# Mutating a minibinder against an Rha family transcriptional regulator

The target is an Rha family transcriptional regulator from Lactobacillales.

Target sequence: MRFQIAKPTKGSKGGRPKKIYQLNEEQATLLITYLDNTPQVRAFKKELVRQFYAMKTKLLQRQLVRTSGKAGRREMTNAIKESPVLSDKWYVYSNFTKLLYKTALGYDVSKLREARSVDKKATPLDFLNKNELDALNKRQNQITTLIDLGMDYQAIKDVLSNQGVIYQTTLKIPEKARN

Starting binder sequence: MLTIEQLEQVVDITRGRYATHKARFKARLKNGEPVTPEALDLLIGAGVRYLGSVDVLEAERERQQ

Modelled complex:
């Protein structure tokens, strides 16, 4: 993966440079394949993973998970802002964050952070393993869709509660989280 | 909750939007244009919206079986 630090653009007010990713064609194909979750793409993805194993596939996978989670959180926030049912309620962001963790992992986020010795600044990648991150991201994407459909908080809570927990975790990470 | 048919229409819309962003992203790579964090975020955001719509549809199909 090629990485460049962006220089400040003309007219920028003293801000720090943004990072610019430059992806080669192979890395871009892997990213698109990760996002496309179909049977045909799964077979193609399996072959690509074998080819990239010597490229520190673990680091690339963490970058893909982190980028997808960040985008997923932003999409949920944008859906709330655009919702005529939700957009005028200041507490709704906190409520959806609690709903997200409870219905994806079975615990409130504050309990997980406390048990895993992280603070509110910690990102999900800092204290969740891959299975937990996948569940969290899946639930976050579902909430965004339900908000786009015009549902209010209670209706969304009812739908997700009826589906059950995606990945019931424990307060201690099921696998070594420090890795 | 919307019907299965309505959820299928949502999936079709989000699939089309994702396909558009994917095509734009591939064209940037083919033309040698730099990929900015903003361009990457747009592509992944559209993908996230598509995946969420598919998961909602599939969960509702399972519930109604």
């Amino acid at each position: 993966m090629r990485f460049q630090i962006a220089k400040p653009t003309k007219g920028s007010k003293g801000g720090r440079p943004k990072k610019i990713y430059q992806l080669n064609e192979e890395q871009a194909t892997l990213l698109i394949t990760y996002l496309d979750n179909t049977p045909q793409v799964r077979a193609f993805k399996k072959e690509l993973v074998r080819q990239f194993y010597a490229m520190k596939t673990k680091l690339l996978q963490r970058q893909l998970v982190r980028t997808s989670g960040k985008a997923g959180r932003r999409e949920m926030t944008n859906a709330i802002k655009e919702s005529p049912v939700l957009s005028d309620k200041w507490y709704v962001y906190s409520n959806f964050t609690k709903l997200l963790y409870k219905t994806a992992l079975g615990y409130d986020v504050s309990k997980l952070r406390e048990a895993r010795s992280v603070d509110k600044k910690a990102t999900p990648l800092d204290f969740l393993n891959k299975n937990e991150l996948d569940a969290l991201n899946k639930r976050q994407n579902q909430i965004t869709t339900l908000i786009d459909l015009g549902m209010d908080y209670q209706a969304i809570k009812d739908v997700l509660s009826n589906q059950g927990v995606i990945y019931q975790t424990t307060l201690k990470i099921p696998e070594k989280a420090r890795n | 909750m919307l019907t299965i048919e309505q959820l299928e229409q949502v999936v079709d819309i989000t699939r089309g939007r994702y396909a558009t962003h994917k095509a734009r992203f591939k064209a940037r790579l083919k033309n040698g244009e730099p990929v900015t964090p903003e361009a990457l975020d747009l592509l992944i955001g559209a993908g996230v919206r598509y995946l969420g719509s598919v998961d909602v549809l599939e969960a509702e199909r399972e519930r109604q079986q």

All structures and outcomes here are computed predictions, and none has been confirmed by experiment.

## Round 1: I to R at position 44

Q: What happens when arginine replaces I44 in the binder's second helix?

A: The variant ranks lower than the starting design, which remains the incumbent, or best design so far. Neither can be placed reliably on the target, so contacts cannot explain the difference.

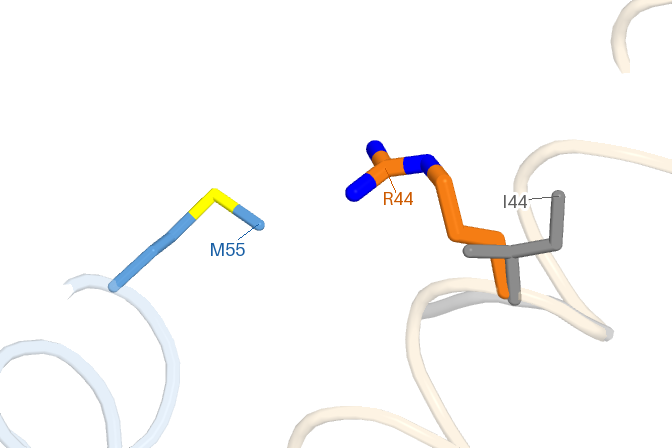
I to R at position 44, superposed near target M55, with the old side chain gray, the new one orange and target residues blue. Only one of the repeated predictions is pictured each time, with dashes for its possible hydrogen bonds; only those that persist from model to model count as bonds in the text.

## Round 2: G to H at position 47

Q: And histidine in place of G47, a turn further along?

A: This design ranks far higher and becomes the incumbent. The binder now has a defined placement, with H47 lying against target L35 and T38 and hydrogen bonding to T38 and the backbone of L35. Histidine probably anchors it by supplying both a flat ring and polar nitrogens, where glycine has no side chain.

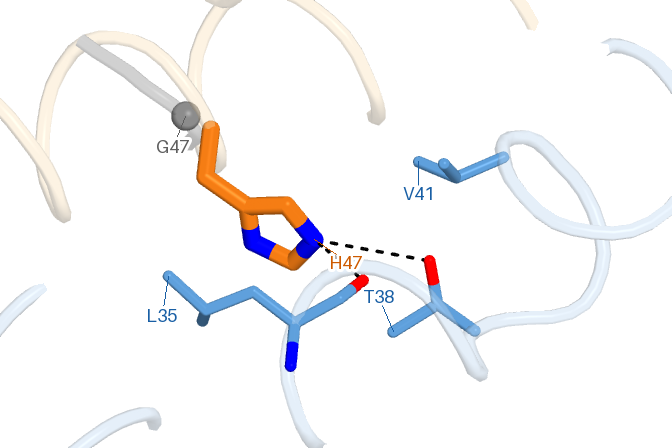
G to H at position 47, with target L35, T38 and V41.

## Round 3: H to E at position 47

Q: How does glutamate compare at the same position?

A: It is predicted to bind more weakly, so H47 stays. E47 makes no lasting contact, and the binder shifts. Binder Y18 loses its hydrogen bond to target D36, binder K22 loses its salt bridge to that residue, and binder L29 leaves target A28. The histidine thus seems to help position the first helix too.

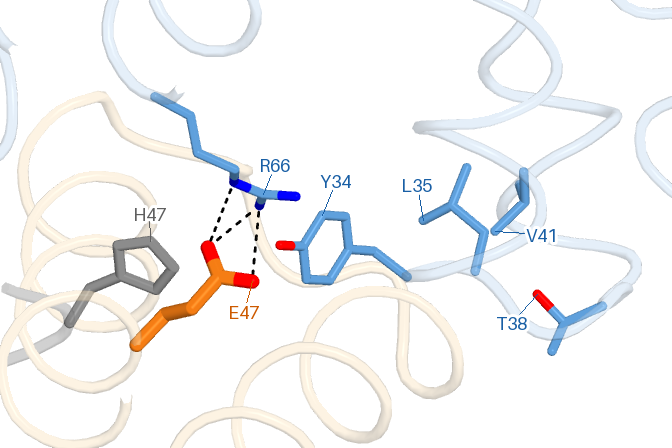
H to E at position 47, with target Y34, L35, T38, V41 and R66.

## Round 4: V to A at position 54

Q: What comes of trimming V54, in the second helix, to alanine?

A: The ranking is essentially unchanged, and the incumbent keeps V54. Valine's contact with target Q40 disappears, while binder I44 gains one with target S68. The contact at position 54 appears dispensable.

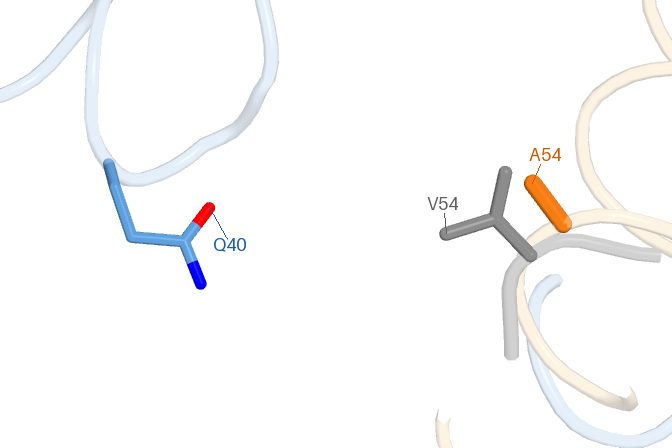
V to A at position 54, with target Q40.

## Round 5: R to Y at position 49

Q: How does the binder fare with tyrosine replacing R49 in the second helix?

A: By the model, it is less likely to bind, and R49 is retained. The arginine forms salt bridges with target E75 and D148, hydrogen bonds to the E75 backbone and rests against T144. With tyrosine the binder sits differently, and Y49 meets target K56 and L64. A neutral ring presumably cannot replace a positive charge at that acidic patch.

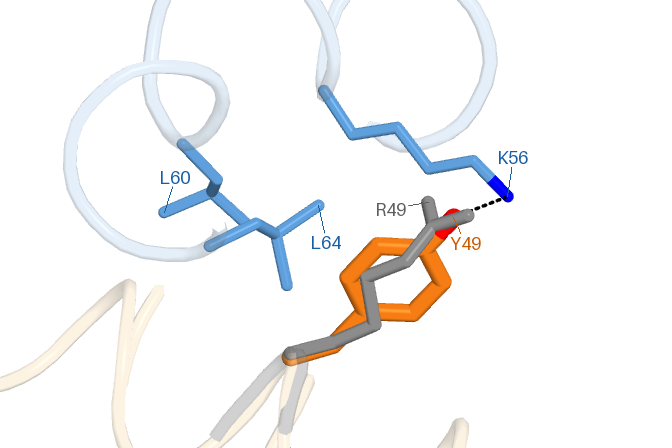
R to Y at position 49, superposed, with target K56, L60 and L64.

## Round 6: G to Q at position 52

Q: What if G52, also in the second helix, becomes glutamine?

A: The mutation ranks lower and is dropped. Glycine only grazes target N141, Q142 and T145, while glutamine finds no stable partner and the binder docks another way. There may be too little room for a long side chain where the helices approach each other.

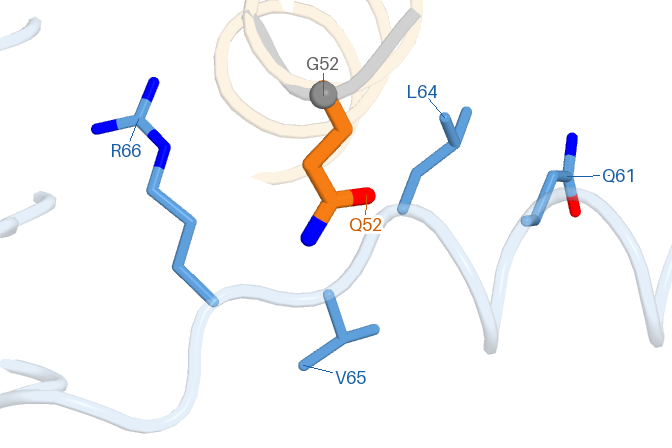
G to Q at position 52, superposed, with target Q61, L64, V65 and R66.

## Round 7: V to T at position 56

Q: What does threonine do in place of V56 in the second helix?

A: Predicted binding is far weaker, so V56 stays. Valine nestles against target Q142, T145 and L146, whereas the variant has no dependable placement. Threonine is similar in shape but trades a methyl for a hydroxyl, suggesting that this spot needs a nonpolar surface.

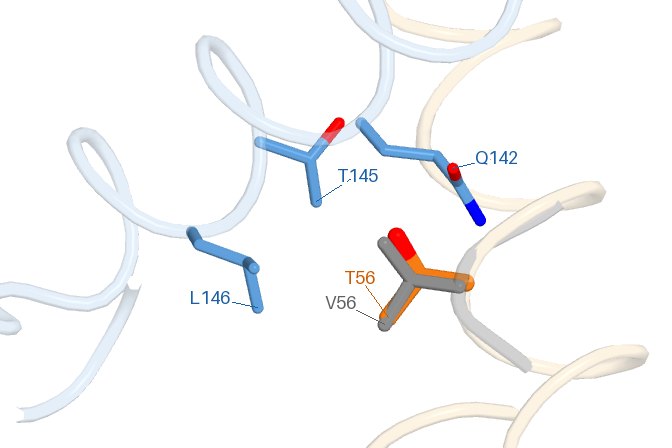
V to T at position 56, superposed, with target Q142, T145 and L146.

## Round 8: K to R at position 26

Q: In the first helix, how does arginine compare with K26?

A: They rank about the same, and K26 remains. Both lean on target I32, probably through their hydrocarbon stems. An added contact between binder P34 and target I20 brings no clear benefit.

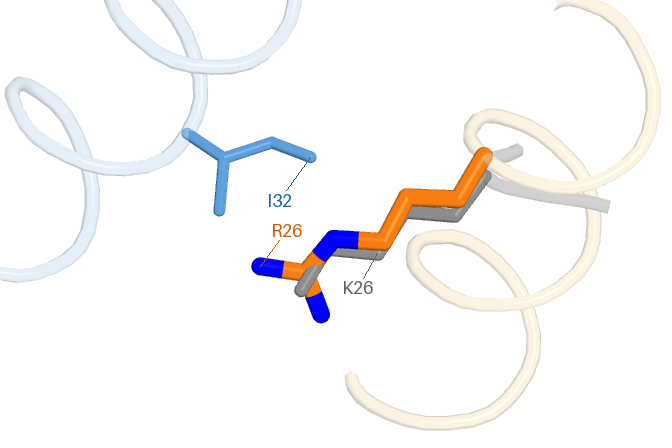
K to R at position 26, with target I32.

## Round 9: V to Q at position 56

Q: Back at V56, what is the effect of glutamine?

A: The variant ranks far lower, and the incumbent stands. Valine's fit against target Q142, T145 and L146 gives way to an uncertain arrangement of the whole binder. Threonine and glutamine differ in size but are both polar, which again points to a preference for a hydrophobic residue.

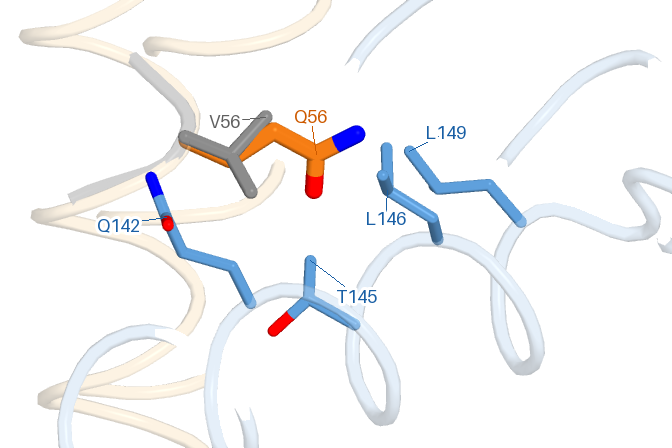
V to Q at position 56, superposed, with target Q142, T145, L146 and L149.

## Round 10: D to A at position 55

Q: What follows when the neighbouring D55 becomes alanine?

A: The model makes this design far less likely to bind, so D55 is kept. Aspartate hydrogen bonds to target Q40 and lies against K138 and Q142, with its backbone also bonding to Q142. The alanine variant has no well-defined position, plausibly because a methyl group cannot sustain this polar network.

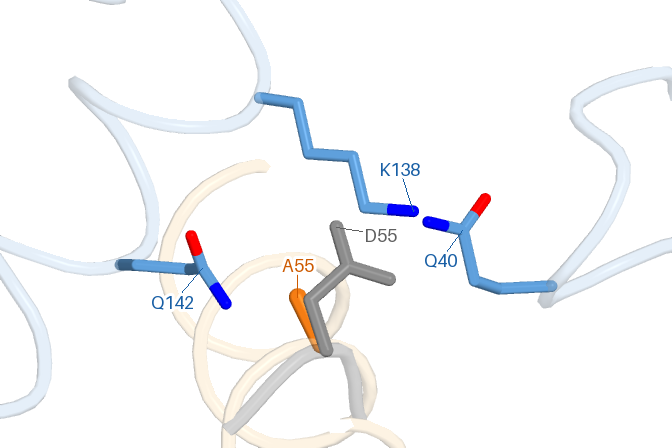
D to A at position 55, superposed, with target Q40, K138 and Q142.

## Round 11: V to L at position 35

Q: What about leucine for V35, in the loop between the binder's helices?

A: It ranks roughly level with the incumbent and is not carried forward. V35 shares a backbone-to-backbone hydrogen bond with target Y21, while the leucine touches target L23 instead. One interaction may offset the other.

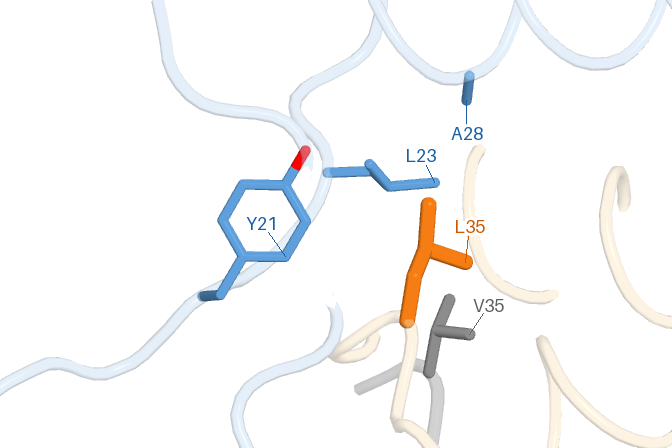
V to L at position 35, with target Y21, L23 and A28.

## Round 12: D to N at position 55

Q: How does asparagine, aspartate's neutral counterpart, do at position 55?

A: It ranks lower, leaving D55 in place. N55 still sits against target K138 and Q142, but the hydrogen bonds to Q40 and Q142 are gone. The drop is smaller than with alanine, so shape probably preserves part of the fit, with the charged carboxylate adding the rest.

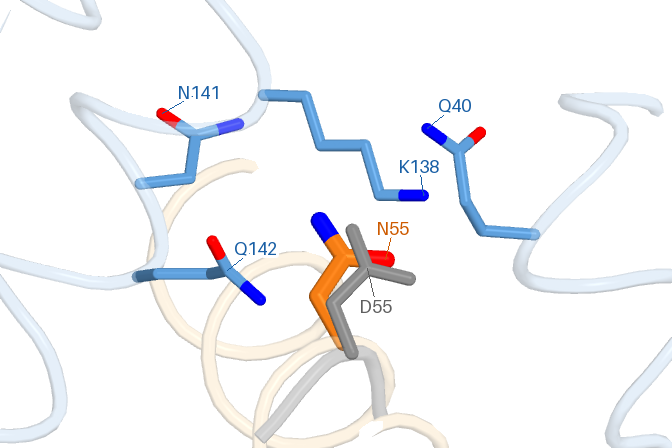
D to N at position 55, with target Q40, K138, N141 and Q142.

## Round 13: G to K at position 45

Q: What happens with lysine in place of G45 in the second helix?

A: The binder is predicted to bind far more weakly, and G45 stays. Glycine just brushes target E75, so lysine might seem a natural salt-bridge partner, yet the variant cannot be placed with confidence. Crowding could outweigh the attraction, though no contacts confirm this.

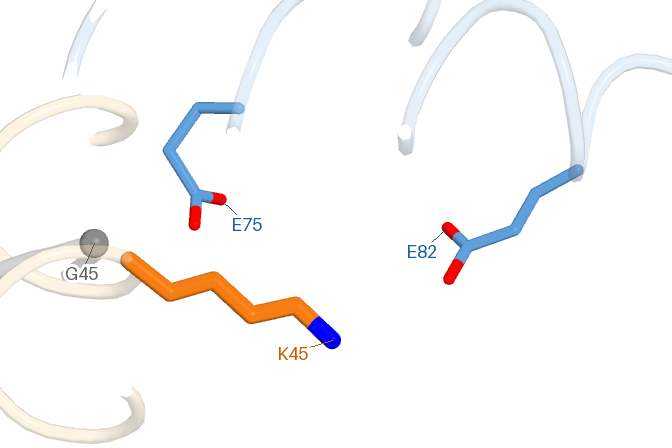
G to K at position 45, superposed, with target E75 and E82.

## Round 14: D to E at position 55

Q: What if D55 becomes glutamate, with the same charge and a longer reach?

A: This ranks far lower, so aspartate is retained. The model no longer settles on a placement, where D55 had engaged target Q40, K138 and Q142. Taken with alanine and asparagine, the result suggests that the site depends on aspartate's length even more than on its charge.

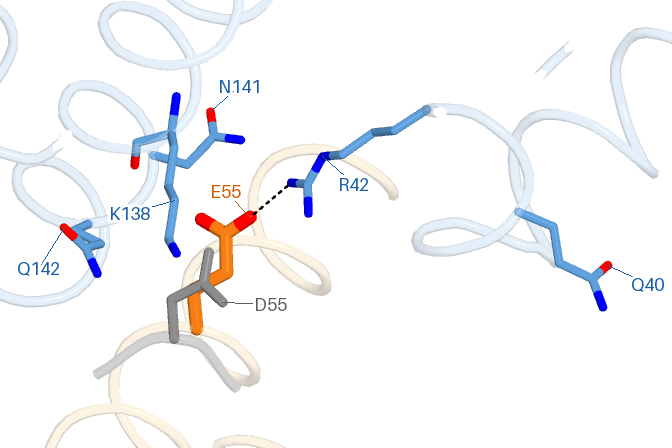
D to E at position 55, with target Q40, R42, K138, N141 and Q142.

## Round 15: V to W at position 10

Q: How does tryptophan fare in place of V10 in the first helix?

A: The design is far more likely to bind, by the model, and becomes the incumbent, carrying both W10 and H47. Valine scarcely reaches target L149, while tryptophan lies against both D148 and L149. Its broad ring probably covers surface that the smaller residue leaves exposed.

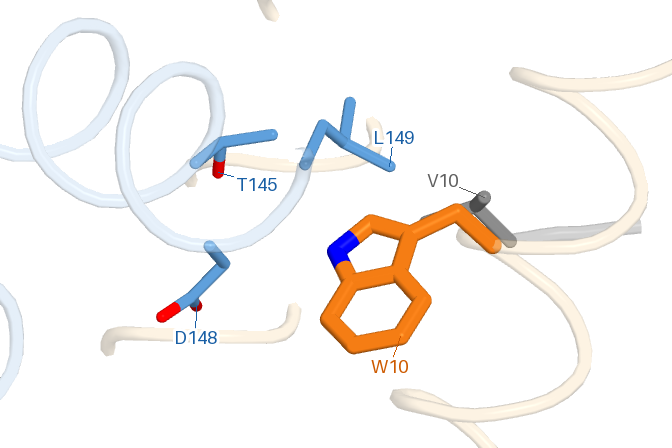
V to W at position 10, with target T145, D148 and L149.

## Round 16: W to E at position 10

Q: And if W10 becomes glutamate?

A: Weaker binding is predicted, and W10 stays. The binder adopts a different orientation in which E10 has no consistent partner. Losing the ring and bringing a negative charge near target D148 could both contribute.

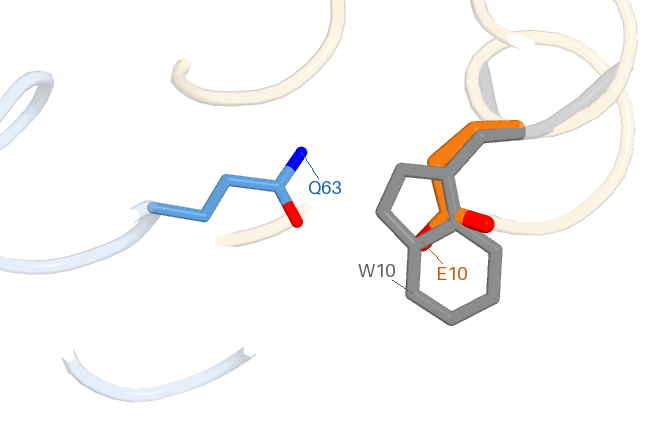
W to E at position 10, superposed, with target Q63.

## Round 17: W to Y at position 10

Q: How does tyrosine compare with W10?

A: The two rank about equally, and the incumbent keeps tryptophan. Y10 contacts target T145, D148 and L149 and hydrogen bonds to D148. Elsewhere, binder I44 gains a contact with target L35 as binder Y18 loses one, and binder R15 parts from target F44. Binder K22 also no longer sits near the like charge of target K45. These changes may cancel out, and either aromatic ring seems to suit the site.

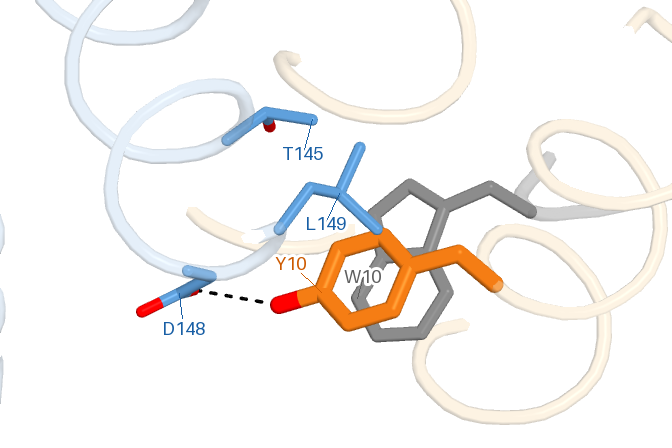
W to Y at position 10, with target T145, D148 and L149.

## The design with G to H at position 47 and V to W at position 10

The best design overall carries these two mutations, ranks far higher than the start and has a confidently predicted interface.

Final binder sequence: MLTIEQLEQWVDITRGRYATHKARFKARLKNGEPVTPEALDLLIGAHVRYLGSVDVLEAERERQQ

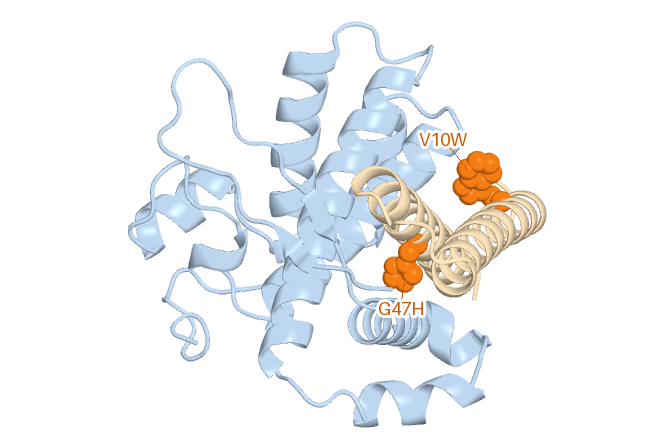
The whole complex, with the target pale blue, the binder pale orange and the mutated side chains W10 and H47 as orange spheres.

## What does this target want from a binder?

The predictions favor an interface carried largely by the binder's second helix. They prefer histidine at 47 against target L35 and T38, and positively charged arginine at 49 beside target E75 and D148. Further along, they favor a short, acidic aspartate at 55 among target Q40, K138 and Q142, and nonpolar valine at 56 against target Q142, T145 and L146.

On the first helix, they favor a large aromatic residue at 10, either tryptophan or tyrosine, over target D148 and L149. The modelled interface also has binder Y18 and K22 bonding to target D36, binder F25 in a hydrophobic patch of target L23, A28, L31 and I32, and the second helix's D41 paired with target R74, although no round tests these positions. The mutations tried at 26, 35 and 54 make little difference.

The predictions argue against glycine at 47, glutamate at 10 or 47, tyrosine at 49, polar residues at 56, and shortening, lengthening or neutralizing D55. They also favor keeping glycine at 45 and 52, where a long side chain may not fit even when its chemistry looks complementary.